The target, an OsmC-like protein from Bacilli: MYKAQGTIKEGFTTTAVTSSGGKYKMFIEENSDGPMDLFSVAYVGCISMCAKGYFLRTYTLKNLQLNVELTVDYDNKKIVADIYVDRTEEQLACGDRQGVLDNIKLRCKVSHLLTSDLDINYNVKPLKK

The starting design, a 94-residue minibinder: NNKYSKKSLDEAKKAFEKVKDDLKDFIKNGKLSGKFKEVLEKAVKILEDFFGAEDKDKYDKEEILAAVRAVYGYRGKMPKGDQAQLFKLLQALN

The predicted pose of the binder on its target:
């Protein structure tokens, strides 16, 4: 069970508190974090944890480095996640790419709440040089 | 630290024995990149020495696990049956 409380008073600046005590502030202005920015943070976090979880569950690799870059294109209903992992392209092609993708699709609860009309692409790649 | 349970060792040995001959054949007759061939040769030697040893406490658990992890990372170059045995081997030694 996940709960959050929001407070809005002056303008559209919103403060929110989660049941775990997390505190967040959201703004309406361009170039400030709004609801879509916080959604993107939640989603990139979920993807990052699920990608790392594949390597932990499969290999027991607790410290494998990865980085995720998420793009949410609201107007085109497109989401792209570029997932950079400490694996060679050959290793990714030999099963780890699909293993990461399968674990995200199985375990990323944030993505399970999204509508089916979104064009979502997960791209698993070696770390940037 | 460096100790495996008897159950884990029995499961690991069983999985290795089921895949060992295929790994050796793949090394000999496969079209392998130099890096993957090197990984397989090293891993087969390490695992044979480990499972053949009377005193397994002399072996570094992380070194054995690293060898299996390296082979499993290239599993897609092998038939599905061998991939399944390599996974069992990996999980038994984790």

The site comprises the target's helical residues Y54, T58, Y59, E90, Q91 and D96 and its loop residues T60, L61, C94 and G95. The binder meets it mainly with the end of helix 3 and the loop that follows. All structures and binding effects here are model predictions, and experiments might show otherwise. Every replacement is made in the binder, on the best design so far, and judged against that design.

Are F to S at position 36, G to P at position 73 and Y to F at position 74 predicted to be deleterious to binding? F36, in helix 2, has no lasting hold on the target. In the loop after helix 3, G73 grazes target Y59, Q91, C94 and D96, and Y74 rests against E90 and Q91.

No; they are predicted to be highly advantageous, and this candidate becomes the best design so far. Binder S36 and the unchanged S33 now hydrogen-bond to target E90. P73 nestles against target Y59 and Q91, F74 keeps only E90, and binder R75 loses its hydrogen bond to target Y59. Serine's hydroxyl suits a carboxylate, and proline may stiffen the loop while adding nonpolar surface, but the credit cannot be divided.

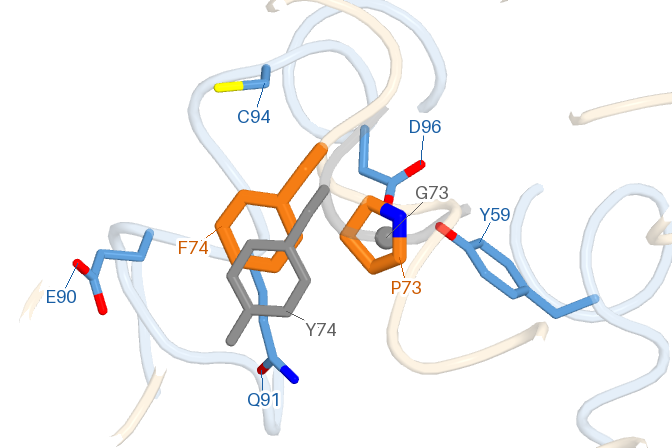
G to P at position 73 and Y to F at position 74 near target Y59, E90 and Q91, with old side chains gray, new ones orange and target residues blue. In every panel, a dashed line is a polar contact in that particular model; the description keeps to bonds found in a majority of the models.

Does a candidate with P to A at position 73 and N to F at position 94 gain or lose predicted affinity? P73 lies against target Y59 and Q91, and N94, the binder's last residue, hydrogen-bonds to target T60.

It loses a great deal of predicted affinity and is set aside. The model cannot place it reliably, so its contacts are unknown. Alanine lacks proline's constraining ring and phenylalanine's side chain cannot replace asparagine's hydrogen bonding; either could matter.

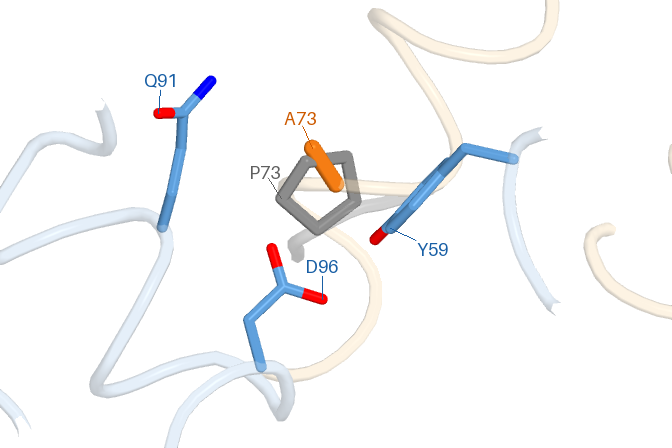
P to A at position 73, near target Y59, Q91 and D96.

In the model, do L to H at position 32, Y to L at position 72 and P to M at position 73 tighten or loosen the complex? Loop residue L32 brushes target E90, Y72 in helix 3 leans on T58 and Y59, and P73 meets Y59 and Q91.

They loosen the modelled complex greatly, leaving no dependable arrangement, and are dropped. Leucine and methionine are both nonpolar, so this patch may need the shape of the two rings as well as their hydrophobicity, though H32 could contribute too.

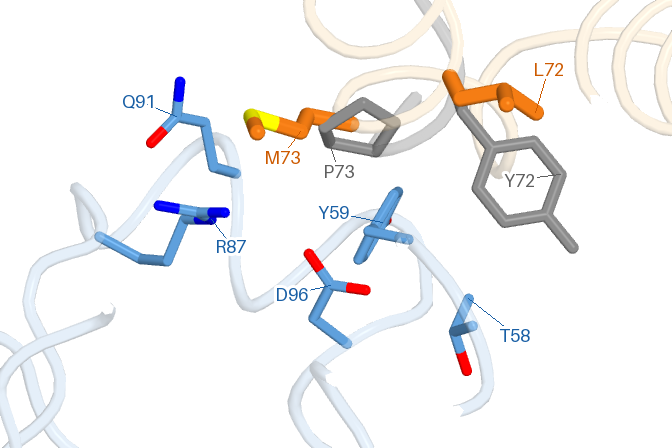
P to M at position 73 and Y to L at position 72, near target T58, Y59 and Q91.

Consider S to N at position 33 and L to I at position 90. Loop residue S33 hydrogen-bonds to target E90 through both backbone and side chain, and binder L90, in helix 4, skims target T58. Do the replacements raise, lower or preserve predicted binding?

They lower predicted binding and are not kept. N33 still bonds to target E90, but the backbone bond is gone, and binder I90 sits against target Y59. The smaller serine may let the loop approach the carboxylate more closely, although the branched isoleucine may share the blame.

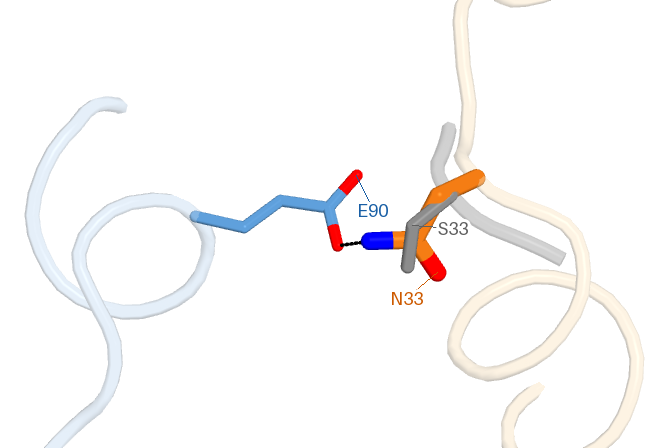
S to N at position 33, beside target E90.

Can V to E at position 39 and M to F at position 78 be expected to raise binding? Neither V39, in helix 2, nor loop residue M78 is in regular contact with the target.

They can: predicted binding rises, making this the best design so far. Neither new residue engages the target, but binder R69 gains a hydrogen bond to the backbone of target T60. Any influence is presumably indirect, perhaps through how the binder's helices and loop settle.

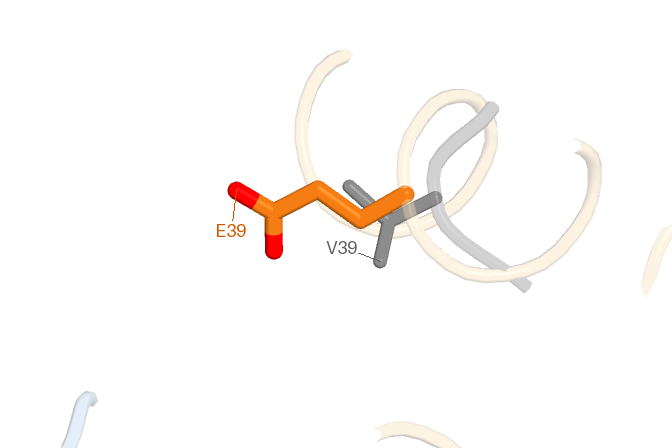
V to E at position 39, with no target residue close enough to draw.

Are K to N at position 3, I to T at position 46, A to D at position 66 and Q to N at position 85 deleterious to predicted binding? The old residues sit near the binder's N terminus and in helices 2, 3 and 4, respectively, and none holds the target.

No; together they are predicted to be advantageous, and all four pass into the best design so far. The new residues also stay clear of the target, so contacts do not explain the gain.

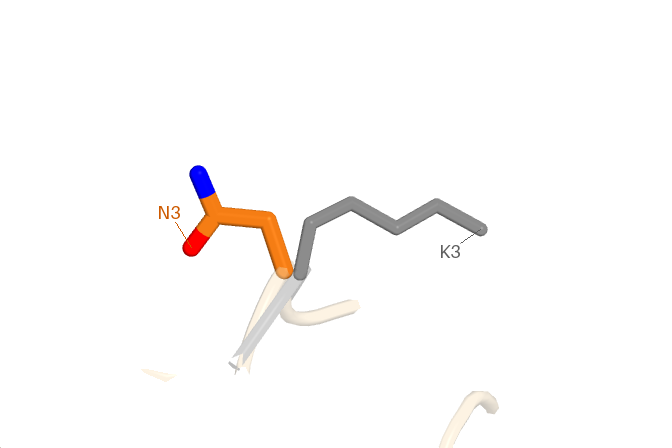
K to N at position 3, with no target residue near enough to show.

Is predicted affinity gained or lost with K to D at position 18, Y to F at position 59 and K to R at position 61? The binder's K18 in helix 1, Y59 in a loop and K61 in helix 3 all lack persistent target contacts.

Neither; predicted affinity is about the same, and the candidate is not adopted. The new side chains remain outside the interface, which may be why even a charge reversal is tolerated.

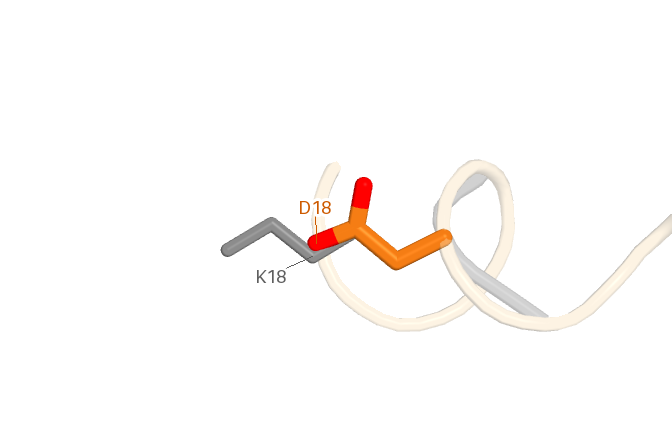
K to D at position 18, with no target residue in drawing range.

Does the modelled complex tighten or loosen with R to M at position 69, Y to K at position 72, P to D at position 73 and L to E at position 90? R69, in helix 3, hydrogen-bonds to the backbone of target Y59 and T60 and lies along Y59 and L61. Y72 and P73 flank target Y59, and binder L90 now rests on T58.

The modelled complex loosens sharply, with no trustworthy placement, and the candidate is discarded. Methionine cannot supply arginine's hydrogen bonds, and the other replacements put charges where uncharged side chains fitted against the target. Any of these could be costly.

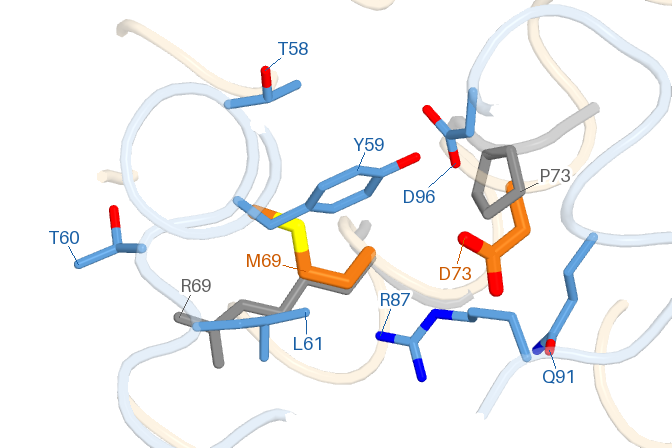
R to M at position 69 and P to D at position 73, laid onto the earlier design's pose near target Y59, T60, L61 and Q91.

Consider S to E at position 36, F to M at position 74 and D to N at position 82. S36 hydrogen-bonds to target E90, F74 lies against the same glutamate, and D82, in helix 4, has no regular partner on the target. Is predicted binding raised, lowered or preserved?

Predicted binding is lowered severely, so the best design so far stands. The binder's position is uncertain, but E36 would plausibly repel target E90, and methionine lacks the flat face that F74 offers it.

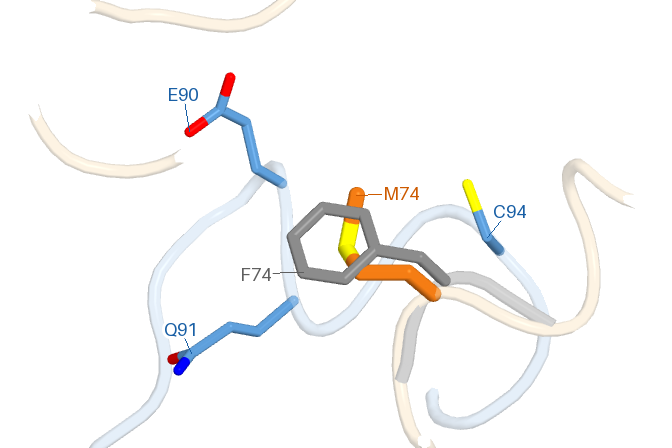
F to M at position 74, overlaid on the earlier design's pose near target E90, Q91 and C94.

Do R to E at position 69, Y to R at position 72, P to I at position 73 and K to I at position 77 raise predicted binding? R69, Y72 and P73 surround target Y59, with R69 bonding to the backbone there, while loop residue K77 lies against target C94.

They don't; predicted binding falls steeply, no convincing complex emerges, and none is kept. Glutamate cannot donate hydrogen bonds to backbone carbonyls as arginine can, and both rings beside target Y59 are gone. The individual costs are unknown.

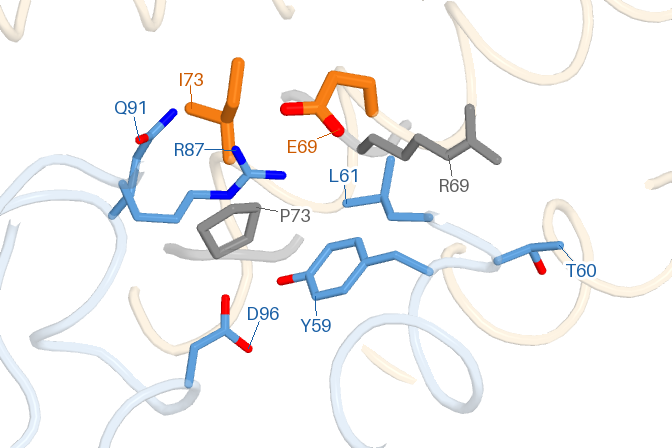
P to I at position 73 and R to E at position 69, placed on the earlier design's pose near target Y59, T60 and Q91.

Are L to V at position 32 and R to H at position 75 deleterious in the prediction? L32 only brushes target E90. Loop residue R75 forms a salt bridge with target D96, hydrogen-bonds to Y54 and the backbone of G95, and rests on G95.

Yes, they are predicted to be highly deleterious, and both are dropped. V32 still brushes target E90, but H75 keeps only the nonbonded contact with G95. Shorter and mostly uncharged, histidine probably cannot serve arginine's polar partners, making it the likelier cause.

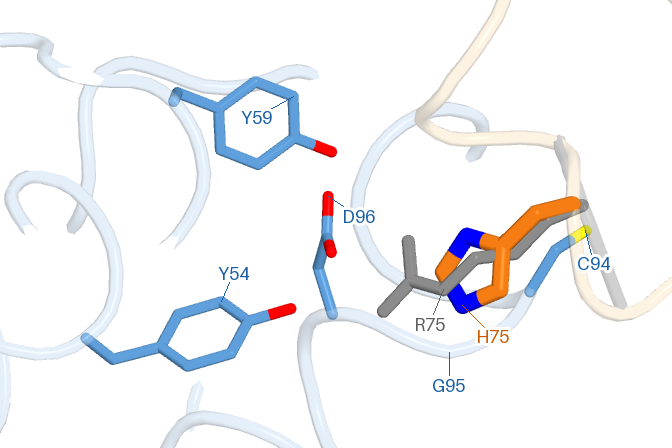
R to H at position 75, near target Y54, G95 and D96.

Does predicted affinity go up or down with L to V at position 32 and S to K at position 36? L32 sits at the edge of target E90, and S36 hydrogen-bonds to it.

Predicted affinity goes far down, and the candidate is set aside. V32 keeps the light contact, while K36 merely skims target T88, E90 and Q91, forming no salt bridge despite its complementary charge. This suggests that a short side chain fits here, although valine's share is not isolated.

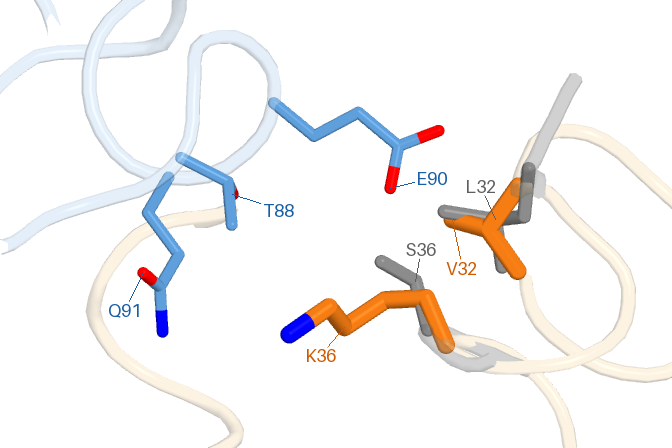
S to K at position 36 and L to V at position 32, near target T88, E90 and Q91.

In the model, do R to Y at position 75 and K to Q at position 77 tighten or loosen the complex? R75 links target Y54, G95 and D96, and K77 leans on C94.

They loosen the modelled complex drastically and are not retained. No reliable geometry results. Both replacements remove positive charge facing an acidic part of the target, and tyrosine cannot form the salt bridge to D96.

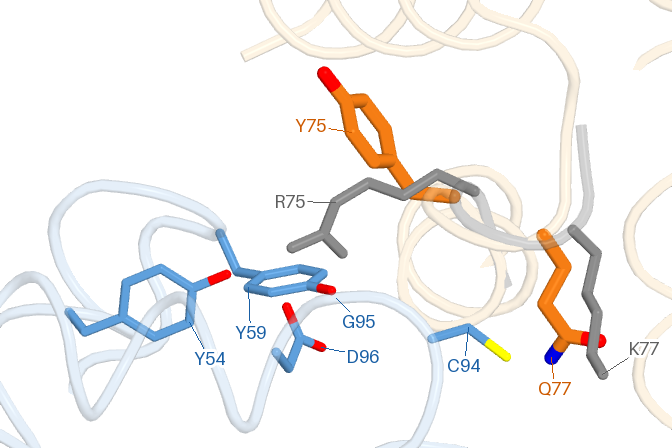
R to Y at position 75 and K to Q at position 77, set on the earlier design's pose near target Y54, C94 and D96.

Consider L to V at position 32, R to M at position 69 and L to N at position 90. L32 grazes target E90, R69 bonds to the backbone of Y59 and T60, and binder L90 rests on T58. Do they raise, lower or preserve predicted binding?

They lower predicted binding greatly, leaving the binder's placement unresolved, and are discarded. Binder Y72 and P73 remain this time, so those rings alone seem insufficient. Lost hydrogen bonds at 69 or lost nonpolar surface at 90 or 32 could be responsible.

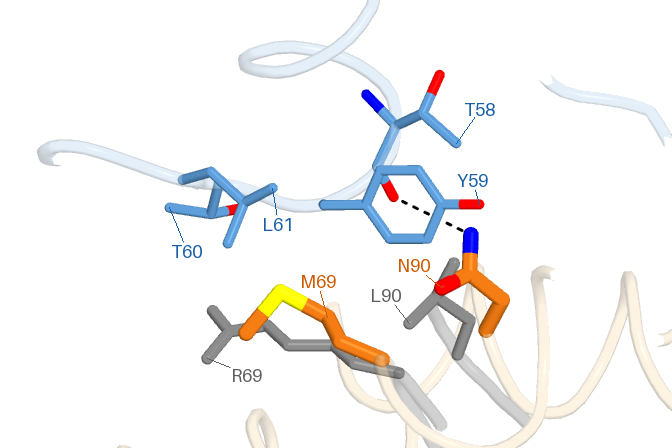
R to M at position 69 and L to N at position 90, near target T58, Y59, T60 and L61.

Is binding predicted to rise with R to Q at position 69 and P to F at position 73? R69 grips the target's backbone at Y59 and T60, and P73 fits against Y59 and Q91.

It isn't; predicted binding drops a long way, with no credible docking, and the best design so far stays. Glutamine can donate hydrogen bonds but may lack the reach, while phenylalanine adds bulk without restraining the backbone.

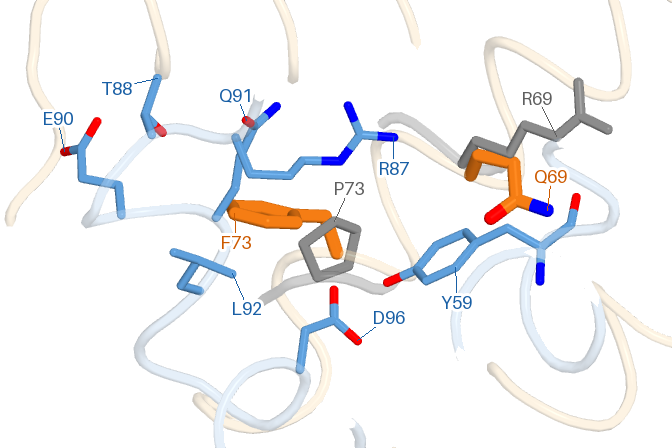
P to F at position 73 and R to Q at position 69, superposed on the earlier design's pose near target Y59, Q91 and D96.

Are K to E at position 31, F to L at position 74, R to K at position 75 and N to D at position 94 expected to harm binding? Loop residue K31 grazes target E90, F74 lies against it, R75 engages Y54, G95 and D96, and N94 bonds to T60.

Yes, the predicted harm is large, and none is carried forward. The model settles on no clear complex. E31 may repel target E90, and lysine keeps arginine's charge without its broad hydrogen-bonding group, but L74 or D94 could also be at fault.

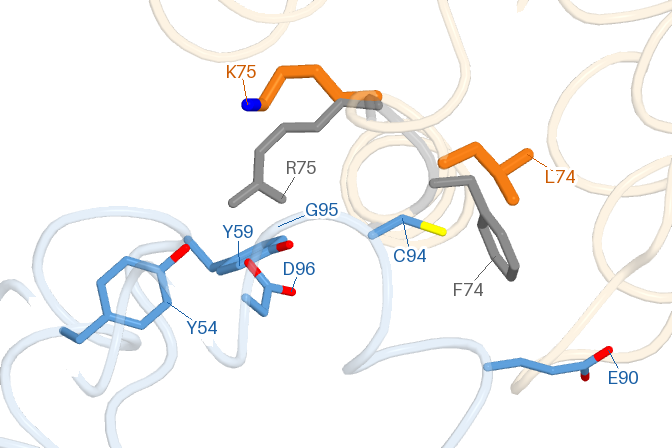
R to K at position 75 and F to L at position 74, laid onto the earlier design's pose near target Y54, E90 and D96.

Does a candidate with N to Q at position 1, R to Q at position 69 and P to G at position 73 gain or lose predicted affinity? N1 makes no lasting contact, R69 bonds to the backbone of target Y59 and T60, and P73 meets Y59 and Q91.

It loses much of its predicted affinity, cannot be placed with assurance, and is dropped. The starting design forms a modelled interface with G73 and R69, so a flexible loop combined with the missing arginine may be the problem.

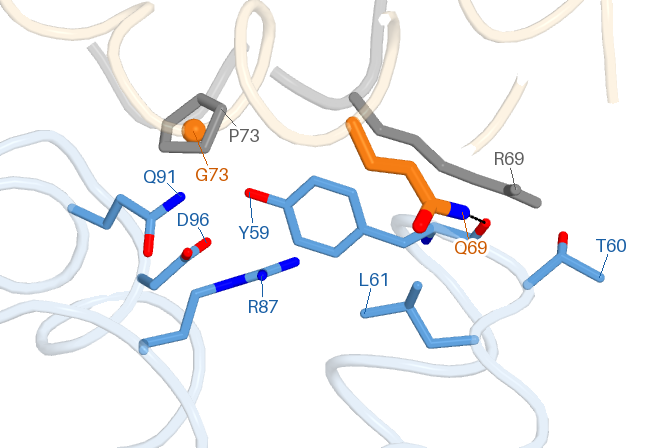
R to Q at position 69 and P to G at position 73, near target Y59, T60, L61 and Q91.

The overall best is the sixth candidate, which also carries the replacements of the first and fifth. It is predicted to bind far better than the starting design, and the model is confident in its interface.

Its sequence: NNNYSKKSLDEAKKAFEKVKDDLKDFIKNGKLSGKSKEELEKAVKTLEDFFGAEDKDKYDKEEILDAVRAVYPFRGKFPKGDQANLFKLLQALN

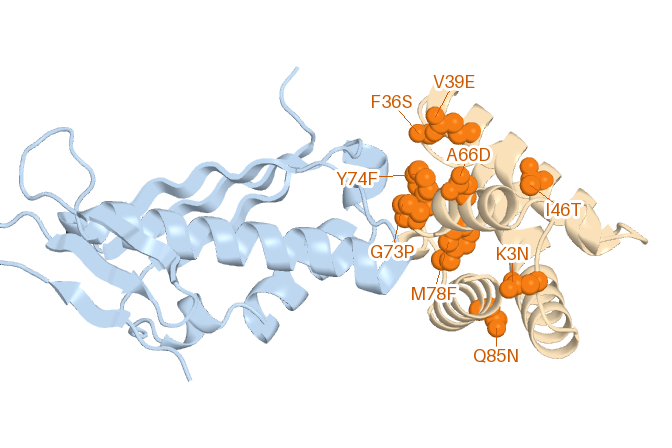
The whole final complex, with the target pale blue, the binder pale orange and side chains that differ from the start as orange spheres.

What does this target want from a binder? The predictions favor arginine at binder position 75, to bridge target Y54, G95 and D96, and at 69, to bond with the backbone of Y59 and T60. Between them they favor rings: Y72 and P73 against target Y59, and F74 against E90. Small serines at 33 and 36 supply hydrogen bonds to that glutamate. At the margins, binder G76 pairs backbone to backbone with target C94, K77 rests on C94, L90 on T58, and N94 bonds to T60.

The predictions disfavor swapping either arginine, exchanging the rings, lengthening the serines, or putting acidic side chains beside target E90. Because replacements always come in groups, these preferences are inferences rather than isolated effects. Positions away from the interface appear more tolerant, and changing them can even improve predicted binding.